The target is a bacterial CENP-V/GFA domain-containing protein.

Target sequence: MKMIASCHCSAVQIAVAHFPTEVTECNCSLCHSYGVLWSYYAAGDVISVPDSSLTDTYAWAGHNVDFHRCRTCGCVTHWVPRDAKRDRRGINARLFPAHALEDLHIRRRDGAGTGKFLNWPAGAT

Starting minibinder sequence: GREERLKEASQRQREFLQANSEEILKVLGPEADDEDLFFLSDAQYLKIVVLQHKKFKKEGKLEEYPELLELFKRVMIKFGKPLSLLQ

Predicted starting complex, target first:
């Protein structure tokens, strides 16, 4: 089912192919400062992205991704890998309608320390 | 300006990561892999900053790239670490 993530002023809108089934909360300094929850998609599941003139970017640590924010309202919206071969995109899940996030599973990544996930899904071995 | 220096420092860090990936993986530990190099944790990034500082100091390159030293100091401040780690 198609979904739209939208910054507060609606200038930046990102269409994705389906609702997020889980989101990642990372405790690294950047993600903590943003207050972001990441939903991850394959590039083909990101149906449309905004014109790049509508956002500014930031890179940190490994300098492997560009973190986008709306130039008008400042919302962090998404990240895009600098290497075109990387097939993953991150979408700020807080920009989906609030009801879409009720009951979502939150995976916690120790981005401050180990880089690994802190909780293990119950269905995984 | 400051923005230009930050871009230069970032480019030199990216080059360092690409040129030294095997040594960096060893510093990060036996459980580290290429995904860790892509999405470094804060602790992993700190180790790499210290490593790069040590190598560039030994090679006499720190004086050539003052913007990189500026970046290293800001990383220490961001993580609440003593500047003595950059000895």
């Amino acid at each position: 089912m198609k979904m739209i993530a939208s910054c507060h002023c609606s200038a930046v809108q990102i269409a994705v192919a389906h609702f997020p089934t889980e989101v990642t909360e990372c405790n690294c300094s950047l993600c903590h400062s943003y207050g972001v929850l990441w939903s991850y998609y394959a590039a083909g599941d990101v149906i449309s992205v905004p014109d790049s003139s509508l956002t500014d970017t930031y890179a940190w640590a490994g300098h492997n991704v560009d973190f986008h924010r709306c130039r008008t309202c400042g919302c962090v919206t998404h990240w895009v890998p600098r290497d075109a071969k990387r097939d993953r995109r991150g979408i700020n899940a807080r920009l989906f309608p609030a009801h879409a996030l009720e009951d979502l599973h939150i995976r916690r990544r120790d981005g401050a320390g180990t880089g690994k996930f802190l909780n293990w899904p119950a269905g995984a071995t | 300006g400051r923005e230009e220096r930050l871009k230069e420092a970032s480019q030199r860090q990216r080059e360092f990561l690409q040129a030294n990936s095997e040594e960096i993986l060893k510093v990060l530990g036996p459980e580290a892999d290429d995904e860790d190099l892509f999405f470094l944790s804060d602790a992993q990034y700190l180790k790499i900053v210290v490593l790069q500082h040590k190598k560039f100091k030994k090679e006499g390159k720190l004086e050539e790239y003052p913007e990189l030293l500026e970046l290293f100091k800001r990383v220490m401040i961001k993580f609440g670490k003593p500047l003595s780690l950059l000895q």

All structures and changes in binding described here are computational predictions, not measurements.

## Variant 1: positions 41, 44 and 79

The combination of S41R, Q44F and F79W is strongly disfavored by the calculation. In the starting binder, Ser41 rests against target Gly111 and hydrogen-bonds to the Gly113 backbone, Gln44 lies at the periphery, and Phe79 meets target Trp60. The variant cannot be placed reliably. Arginine may crowd the glycine-rich loop, but no mutation is isolated. The starting design remains the incumbent.

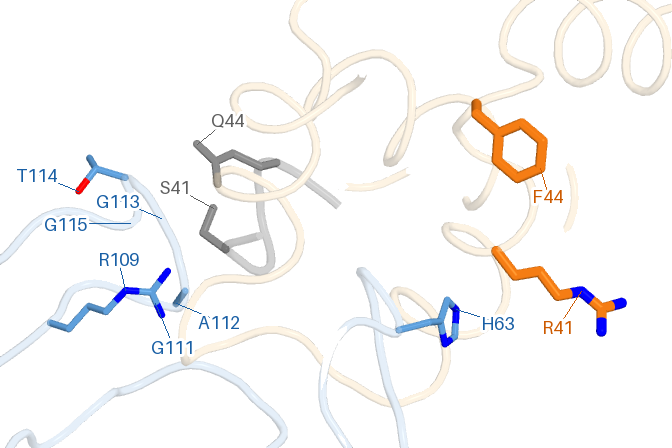
S41R and Q44F overlaid on the earlier pose near target Gly111 to Gly115, with old side chains gray, new ones orange and target residues blue. The close-ups each come from a single predicted structure, whose polar contacts are dashed; only those that persist from model to model count as bonds in the text.

## Variant 2: positions 36, 38 and 42

Together, D36S, F38I and D42Y are predicted to be very harmful, leaving no dependable binding geometry. The incumbent's Asp36 pairs with target Lys116, its Phe38 contacts target Asn64, Val65 and Arg86, and its Asp42 hydrogen-bonds to target Ser29. Disturbing any of these could be responsible.

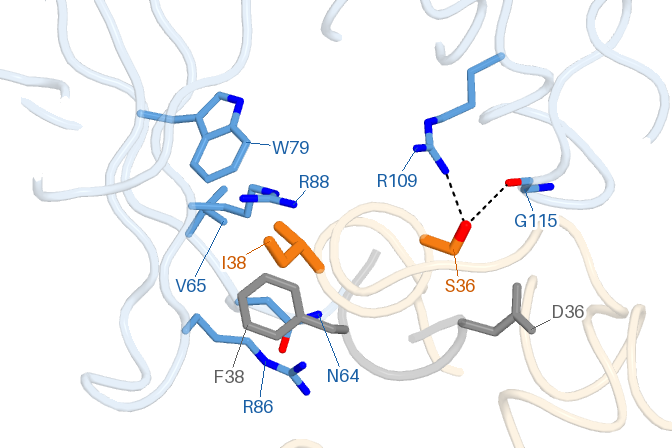
F38I and D36S with target Asn64, Val65, Trp79 and Arg86.

## Variant 3: positions 39 and 79

The variant carrying F39M and F79L outperforms the incumbent in silico. Binder Met39 preserves the contact with target Trp79 and the backbone hydrogen bond to Arg109, while binder Leu79 only grazes target Trp60. Nearby, binder Phe38 reaches target Pro81, and binder Asp34 pairs with target Arg86. Flexible methionine may let this segment settle, although either mutation could contribute. Both are carried forward.

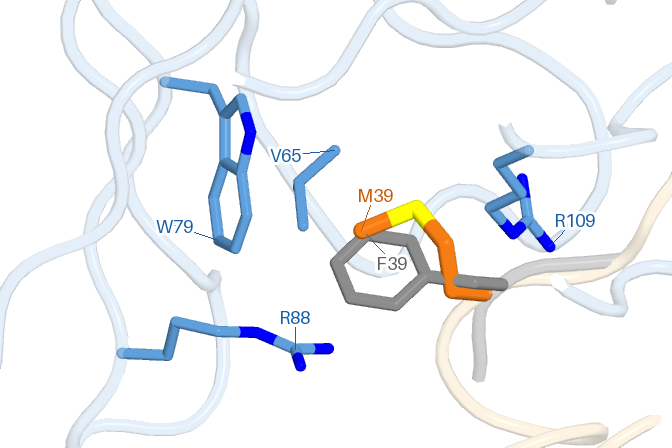
F39M among target Val65, Trp79, Arg88 and Arg109.

## Variant 4: positions 31 and 42

With E31R and D42Q, the design is far inferior by the score, and its placement is uncertain. Binder Glu31 scarcely reaches the target, whereas Asp42 hydrogen-bonds to target Trp60 and to both the backbone and side chain of Ser29. Longer, neutral glutamine probably fits this network poorly, though arginine near target Lys116 could add repulsion.

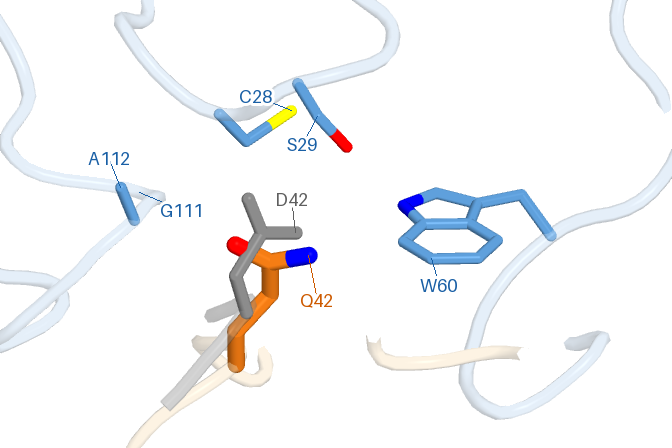
D42Q beside target Cys28, Ser29 and Trp60.

## Variant 5: positions 17 and 41

The pair L17Q and S41N underperforms in silico. Binder Gln17 adds a hydrogen bond to the target's Ala61 backbone, and binder Asn41 keeps the contacts of serine. However, binder Met39 loses its backbone bond to target Arg109, and binder Asp34 its salt bridge to target Arg86. These indirect losses may outweigh the new bond.

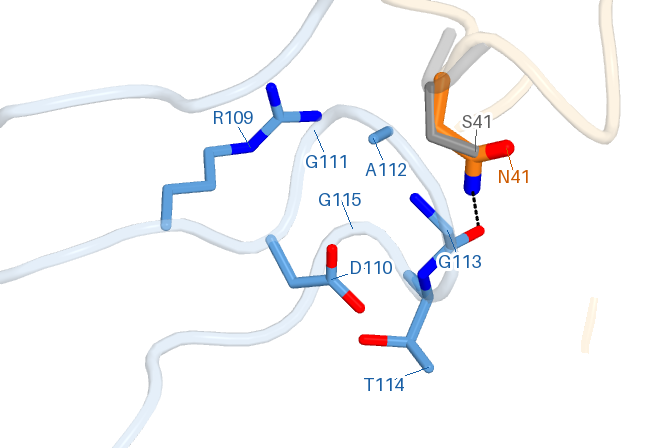
S41N against the target segment from Arg109 to Gly115.

## Variant 6: positions 41, 42 and 74

The calculation heavily disfavors S41Y, D42N and R74Y, and yields no trustworthy complex. Binder Arg74 has no persistent target contact in the incumbent, so suspicion falls on the other two positions. Tyrosine may be too bulky beside target Gly111, while asparagine removes the charge facing target Ser29.

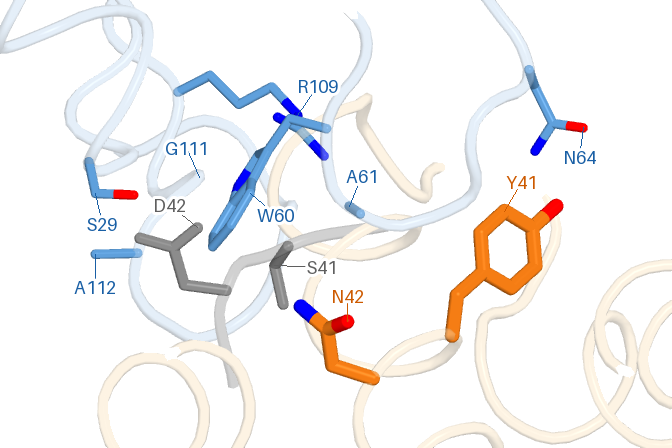
S41Y and D42N overlaid on the earlier pose, with target Ser29, Trp60 and Gly111.

## Variant 7: position 14

R14H alone is predicted to be helpful and joins the incumbent. Binder Arg14 places a positive charge near target Arg82. Histidine, smaller and mostly neutral, keeps the hydrogen bonds to target Asn64 and the His63 backbone while lying against both residues and Arg82. Relief of repulsion and a closer fit plausibly explain the gain, despite some contacts lost elsewhere.

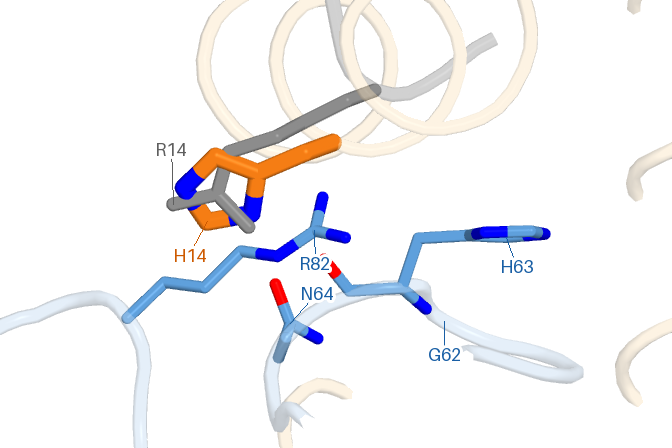
R14H with target Gly62, His63, Asn64 and Arg82.

## Variant 8: positions 17, 40 and 71

Adding L17T, L40P and L71E gives a design that is superior by the score, and all three are retained. Binder Pro40 covers target Ala61 and Gly62 as leucine does, and its ring may stiffen the binder loop. Binder Thr17 and Glu71 make only marginal contact. Elsewhere, binder Arg74 gains a hydrogen bond to target Tyr58, and binder Gln13 and Met39 recover contact with target His63 and Trp79, respectively. The individual contributions are unresolved.

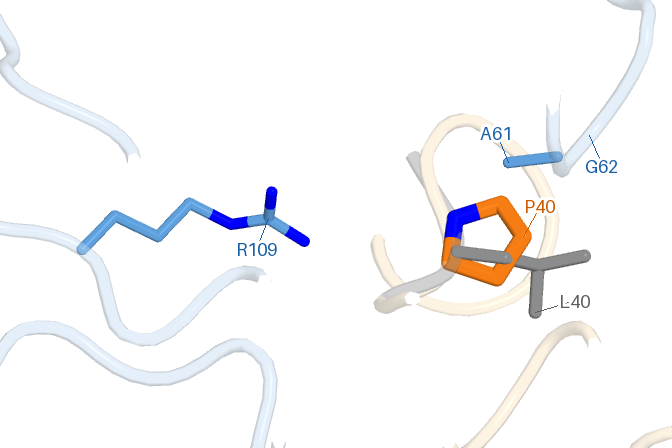
L40P beside target Ala61, Gly62 and Arg109.

## Variant 9: positions 31, 71 and 75

The set E31D, E71G and V75L underperforms by a wide margin in silico. Binder Asp31 stays peripheral and Leu75 still meets target Trp60, but binder Leu79 loses that ring, and binder Arg74 its bond to target Tyr58. Glycine may destabilize the fourth helix, or the larger leucine may displace it.

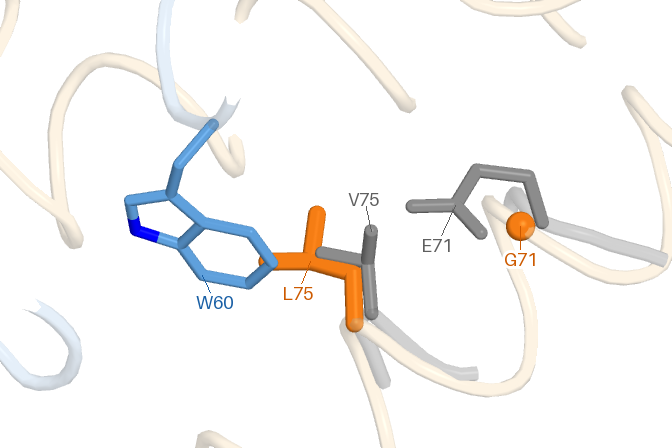
V75L and E71G around target Trp60.

## Variant 10: positions 10 and 37

S10W with L37S is predicted to be severely harmful. Binder Trp10 spreads onto target Tyr58 and Ala59, but binder Gln13 loses its hold on target His63. At binder position 37, a backbone bond to target Asn64 gives way to a bond to the Gly115 backbone. The new contacts apparently come at the expense of the grip on the target's His63 loop.

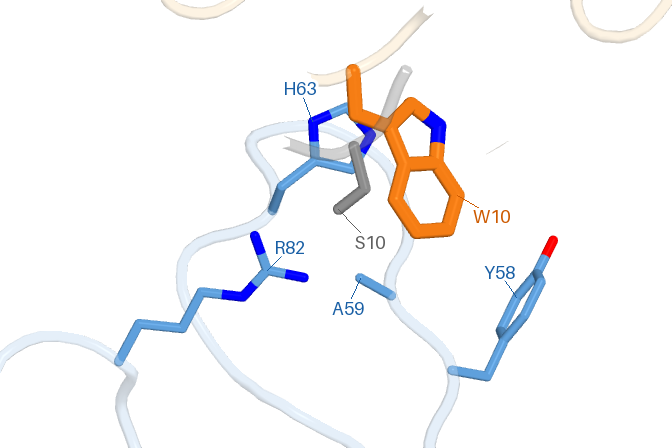
S10W with target Tyr58, Ala59, His63 and Arg82.

## Variant 11: positions 10 and 14

Combining S10D with the reversion H14R is disfavored by the calculation. Binder Asp10 forms a salt bridge with target Arg82, but binder Arg14 restores the like charge beside it and lacks histidine's hydrogen bonds to target His63 and Asn64. The bridge seems insufficient compensation, consistent with the preference for histidine in variant 7.

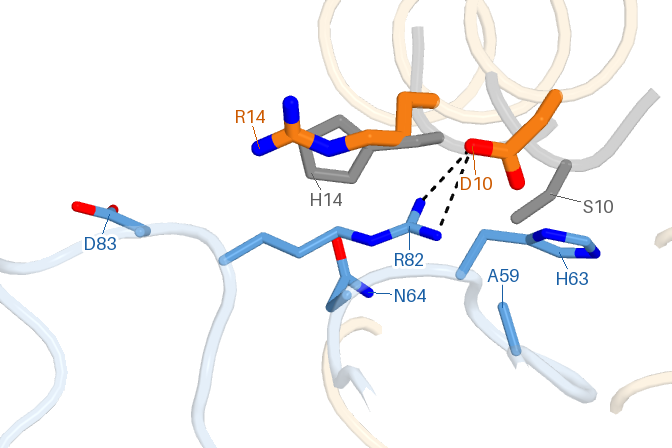
H14R and S10D near target His63, Asn64 and Arg82.

## Variant 12: positions 18, 44 and 45

Q18T, Q44H and Y45F are predicted to be harmless, but bring no clear gain, so the incumbent stands. Binder positions 18 and 44 hardly engage the target. Binder Phe45 retains tyrosine's packing against target Trp60, Ala61 and His63 without the hydrogen bond to His63, suggesting that the ring matters more than its hydroxyl.

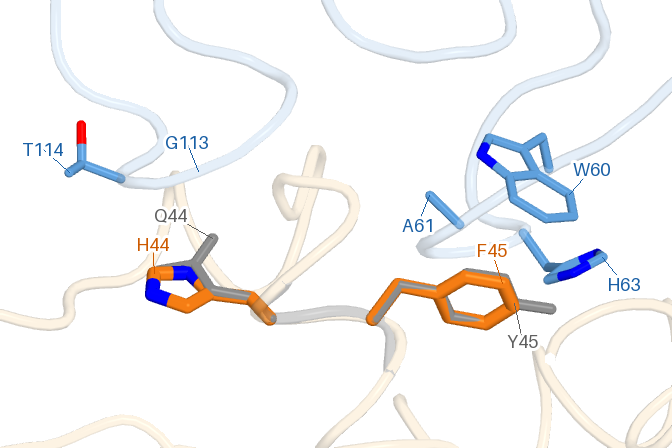
Y45F and Q44H with target Trp60, Ala61, His63 and Thr114.

## Variant 13: positions 14 and 75

The design bearing H14W and V75R is inferior by the score. Binder Trp14 contacts target His63, Arg82 and Asp83 but forfeits histidine's hydrogen bonds. Binder Arg75 adds bonds to target Tyr58 and the Ala59 backbone, yet binder Pro40 leaves target Ala61 and Gly62. The larger side chains may prop the interface apart.

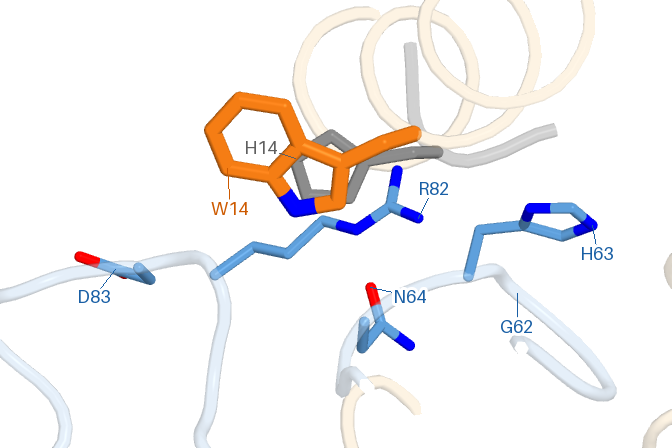
H14W among target His63, Asn64, Arg82 and Asp83.

## Variant 14: positions 38 and 43

In silico, F38L with A43P underperforms the incumbent. Binder Leu38 lacks phenylalanine's contact with target Pro81 and its backbone bond to Asn64. Binder Pro43, having no amide hydrogen, loses the backbone bond to target Ala112. Either the reduced packing or the missing bonds could account for the decline.

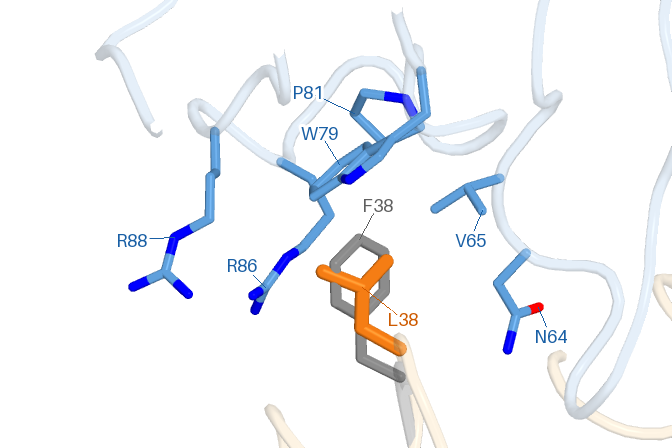
F38L with target Asn64, Val65, Trp79 and Pro81.

## Variant 15: positions 10, 14 and 40

S10D, H14R and P40L are jointly predicted to be harmful. As in variant 11, binder Asp10 pairs with target Arg82 while binder Arg14 brings a like charge and loses hydrogen bonds. Binder Leu40 covers the same target residues as proline. Both variants fall short, so the comparison establishes no separate benefit for proline.

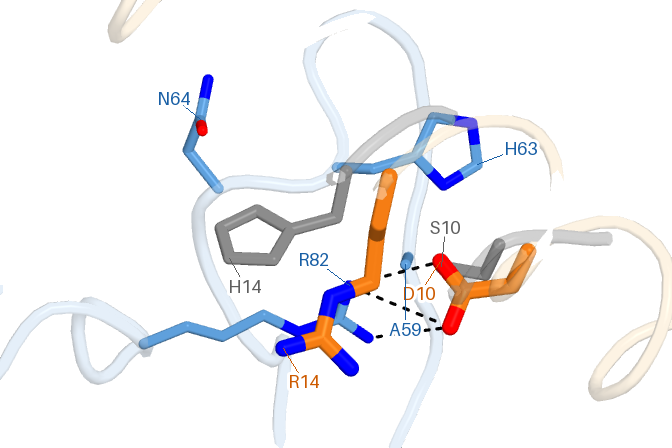
H14R and S10D beside target Ala59, His63, Asn64 and Arg82.

## Variant 16: positions 35, 38 and 39

By the score, E35P, F38I and M39K make a far inferior design, with no reliably defined complex. Proline removes the binder's charge partner for target Arg88 and may distort the second helix. Isoleucine replaces a broadly packed ring, and lysine puts a charge where methionine meets target Trp79. Each is a plausible liability.

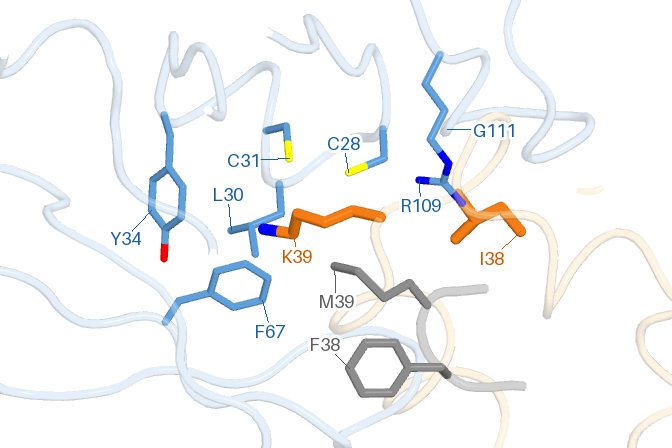
F38I and M39K overlaid on the earlier pose, with target Cys28, Tyr34, Phe67 and Arg109.

## Variant 17: positions 35, 36 and 42

The calculation disfavors E35Q, D36P and D42N. The first two remove salt bridges to target Arg88 and Lys116, while binder Asn42 keeps its bonds to target Ser29 but loses that to Trp60. Weaker charge complementarity is a likely cause. Because asparagine can be accommodated here, the larger decline in variant 6 probably involves one of its tyrosines.

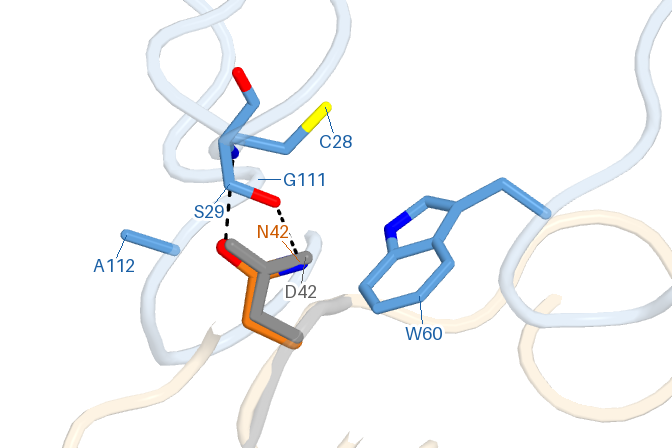
D42N with target Cys28, Ser29, Trp60 and Gly111.

## The final design and the target's preferences

Variant 8 is the best design overall and is far superior to the start by the score. It carries R14H, L17T, F39M, L40P, L71E and F79L.

Final sequence: GREERLKEASQRQHEFTQANSEEILKVLGPEADDEDLFMPSDAQYLKIVVLQHKKFKKEGKLEEYPELLEEFKRVMIKLGKPLSLLQ

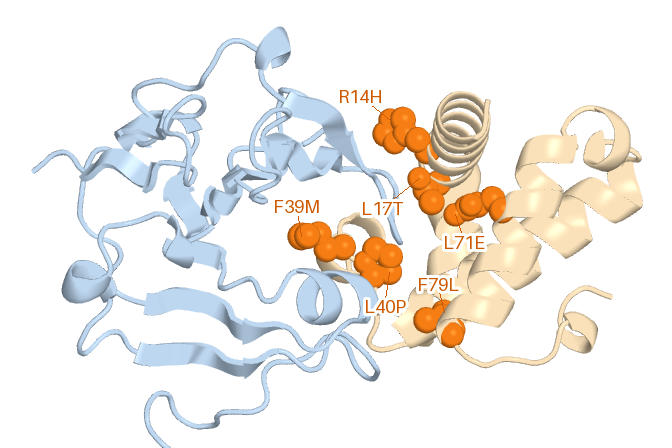
The final complex, with the target pale blue, the binder pale orange and side chains that differ from the start as orange spheres.

The predictions favor an interface centered on binder positions 38 to 43. Aromatic Phe38 and nonpolar Met39 cover the patch around target Trp79. Small binder residues at 41 and 43 hydrogen-bond to the backbone of the target's glycine-rich loop, and aspartate at 42 links target Ser29 and Trp60. Acidic binder residues at 34 to 36 complement target Arg86, Arg88 and Lys116.

Around this core, the calculation favors histidine at binder position 14, facing target His63, Asn64 and Arg82; this is the only preference isolated by a single mutation. The best design also keeps a small serine at 10 and, against target Trp60, a compact valine at 75 and an aromatic ring at 45, whose hydroxyl appears dispensable.

The combined mutations argue, less directly, against bulk at binder positions 10, 41 and 75, charge at 39, replacement of Phe38 or Asp42, glycine at 71, and proline where it removes a salt bridge or backbone bond. Added contacts are not expected to help binding when they displace those already holding the target's loops.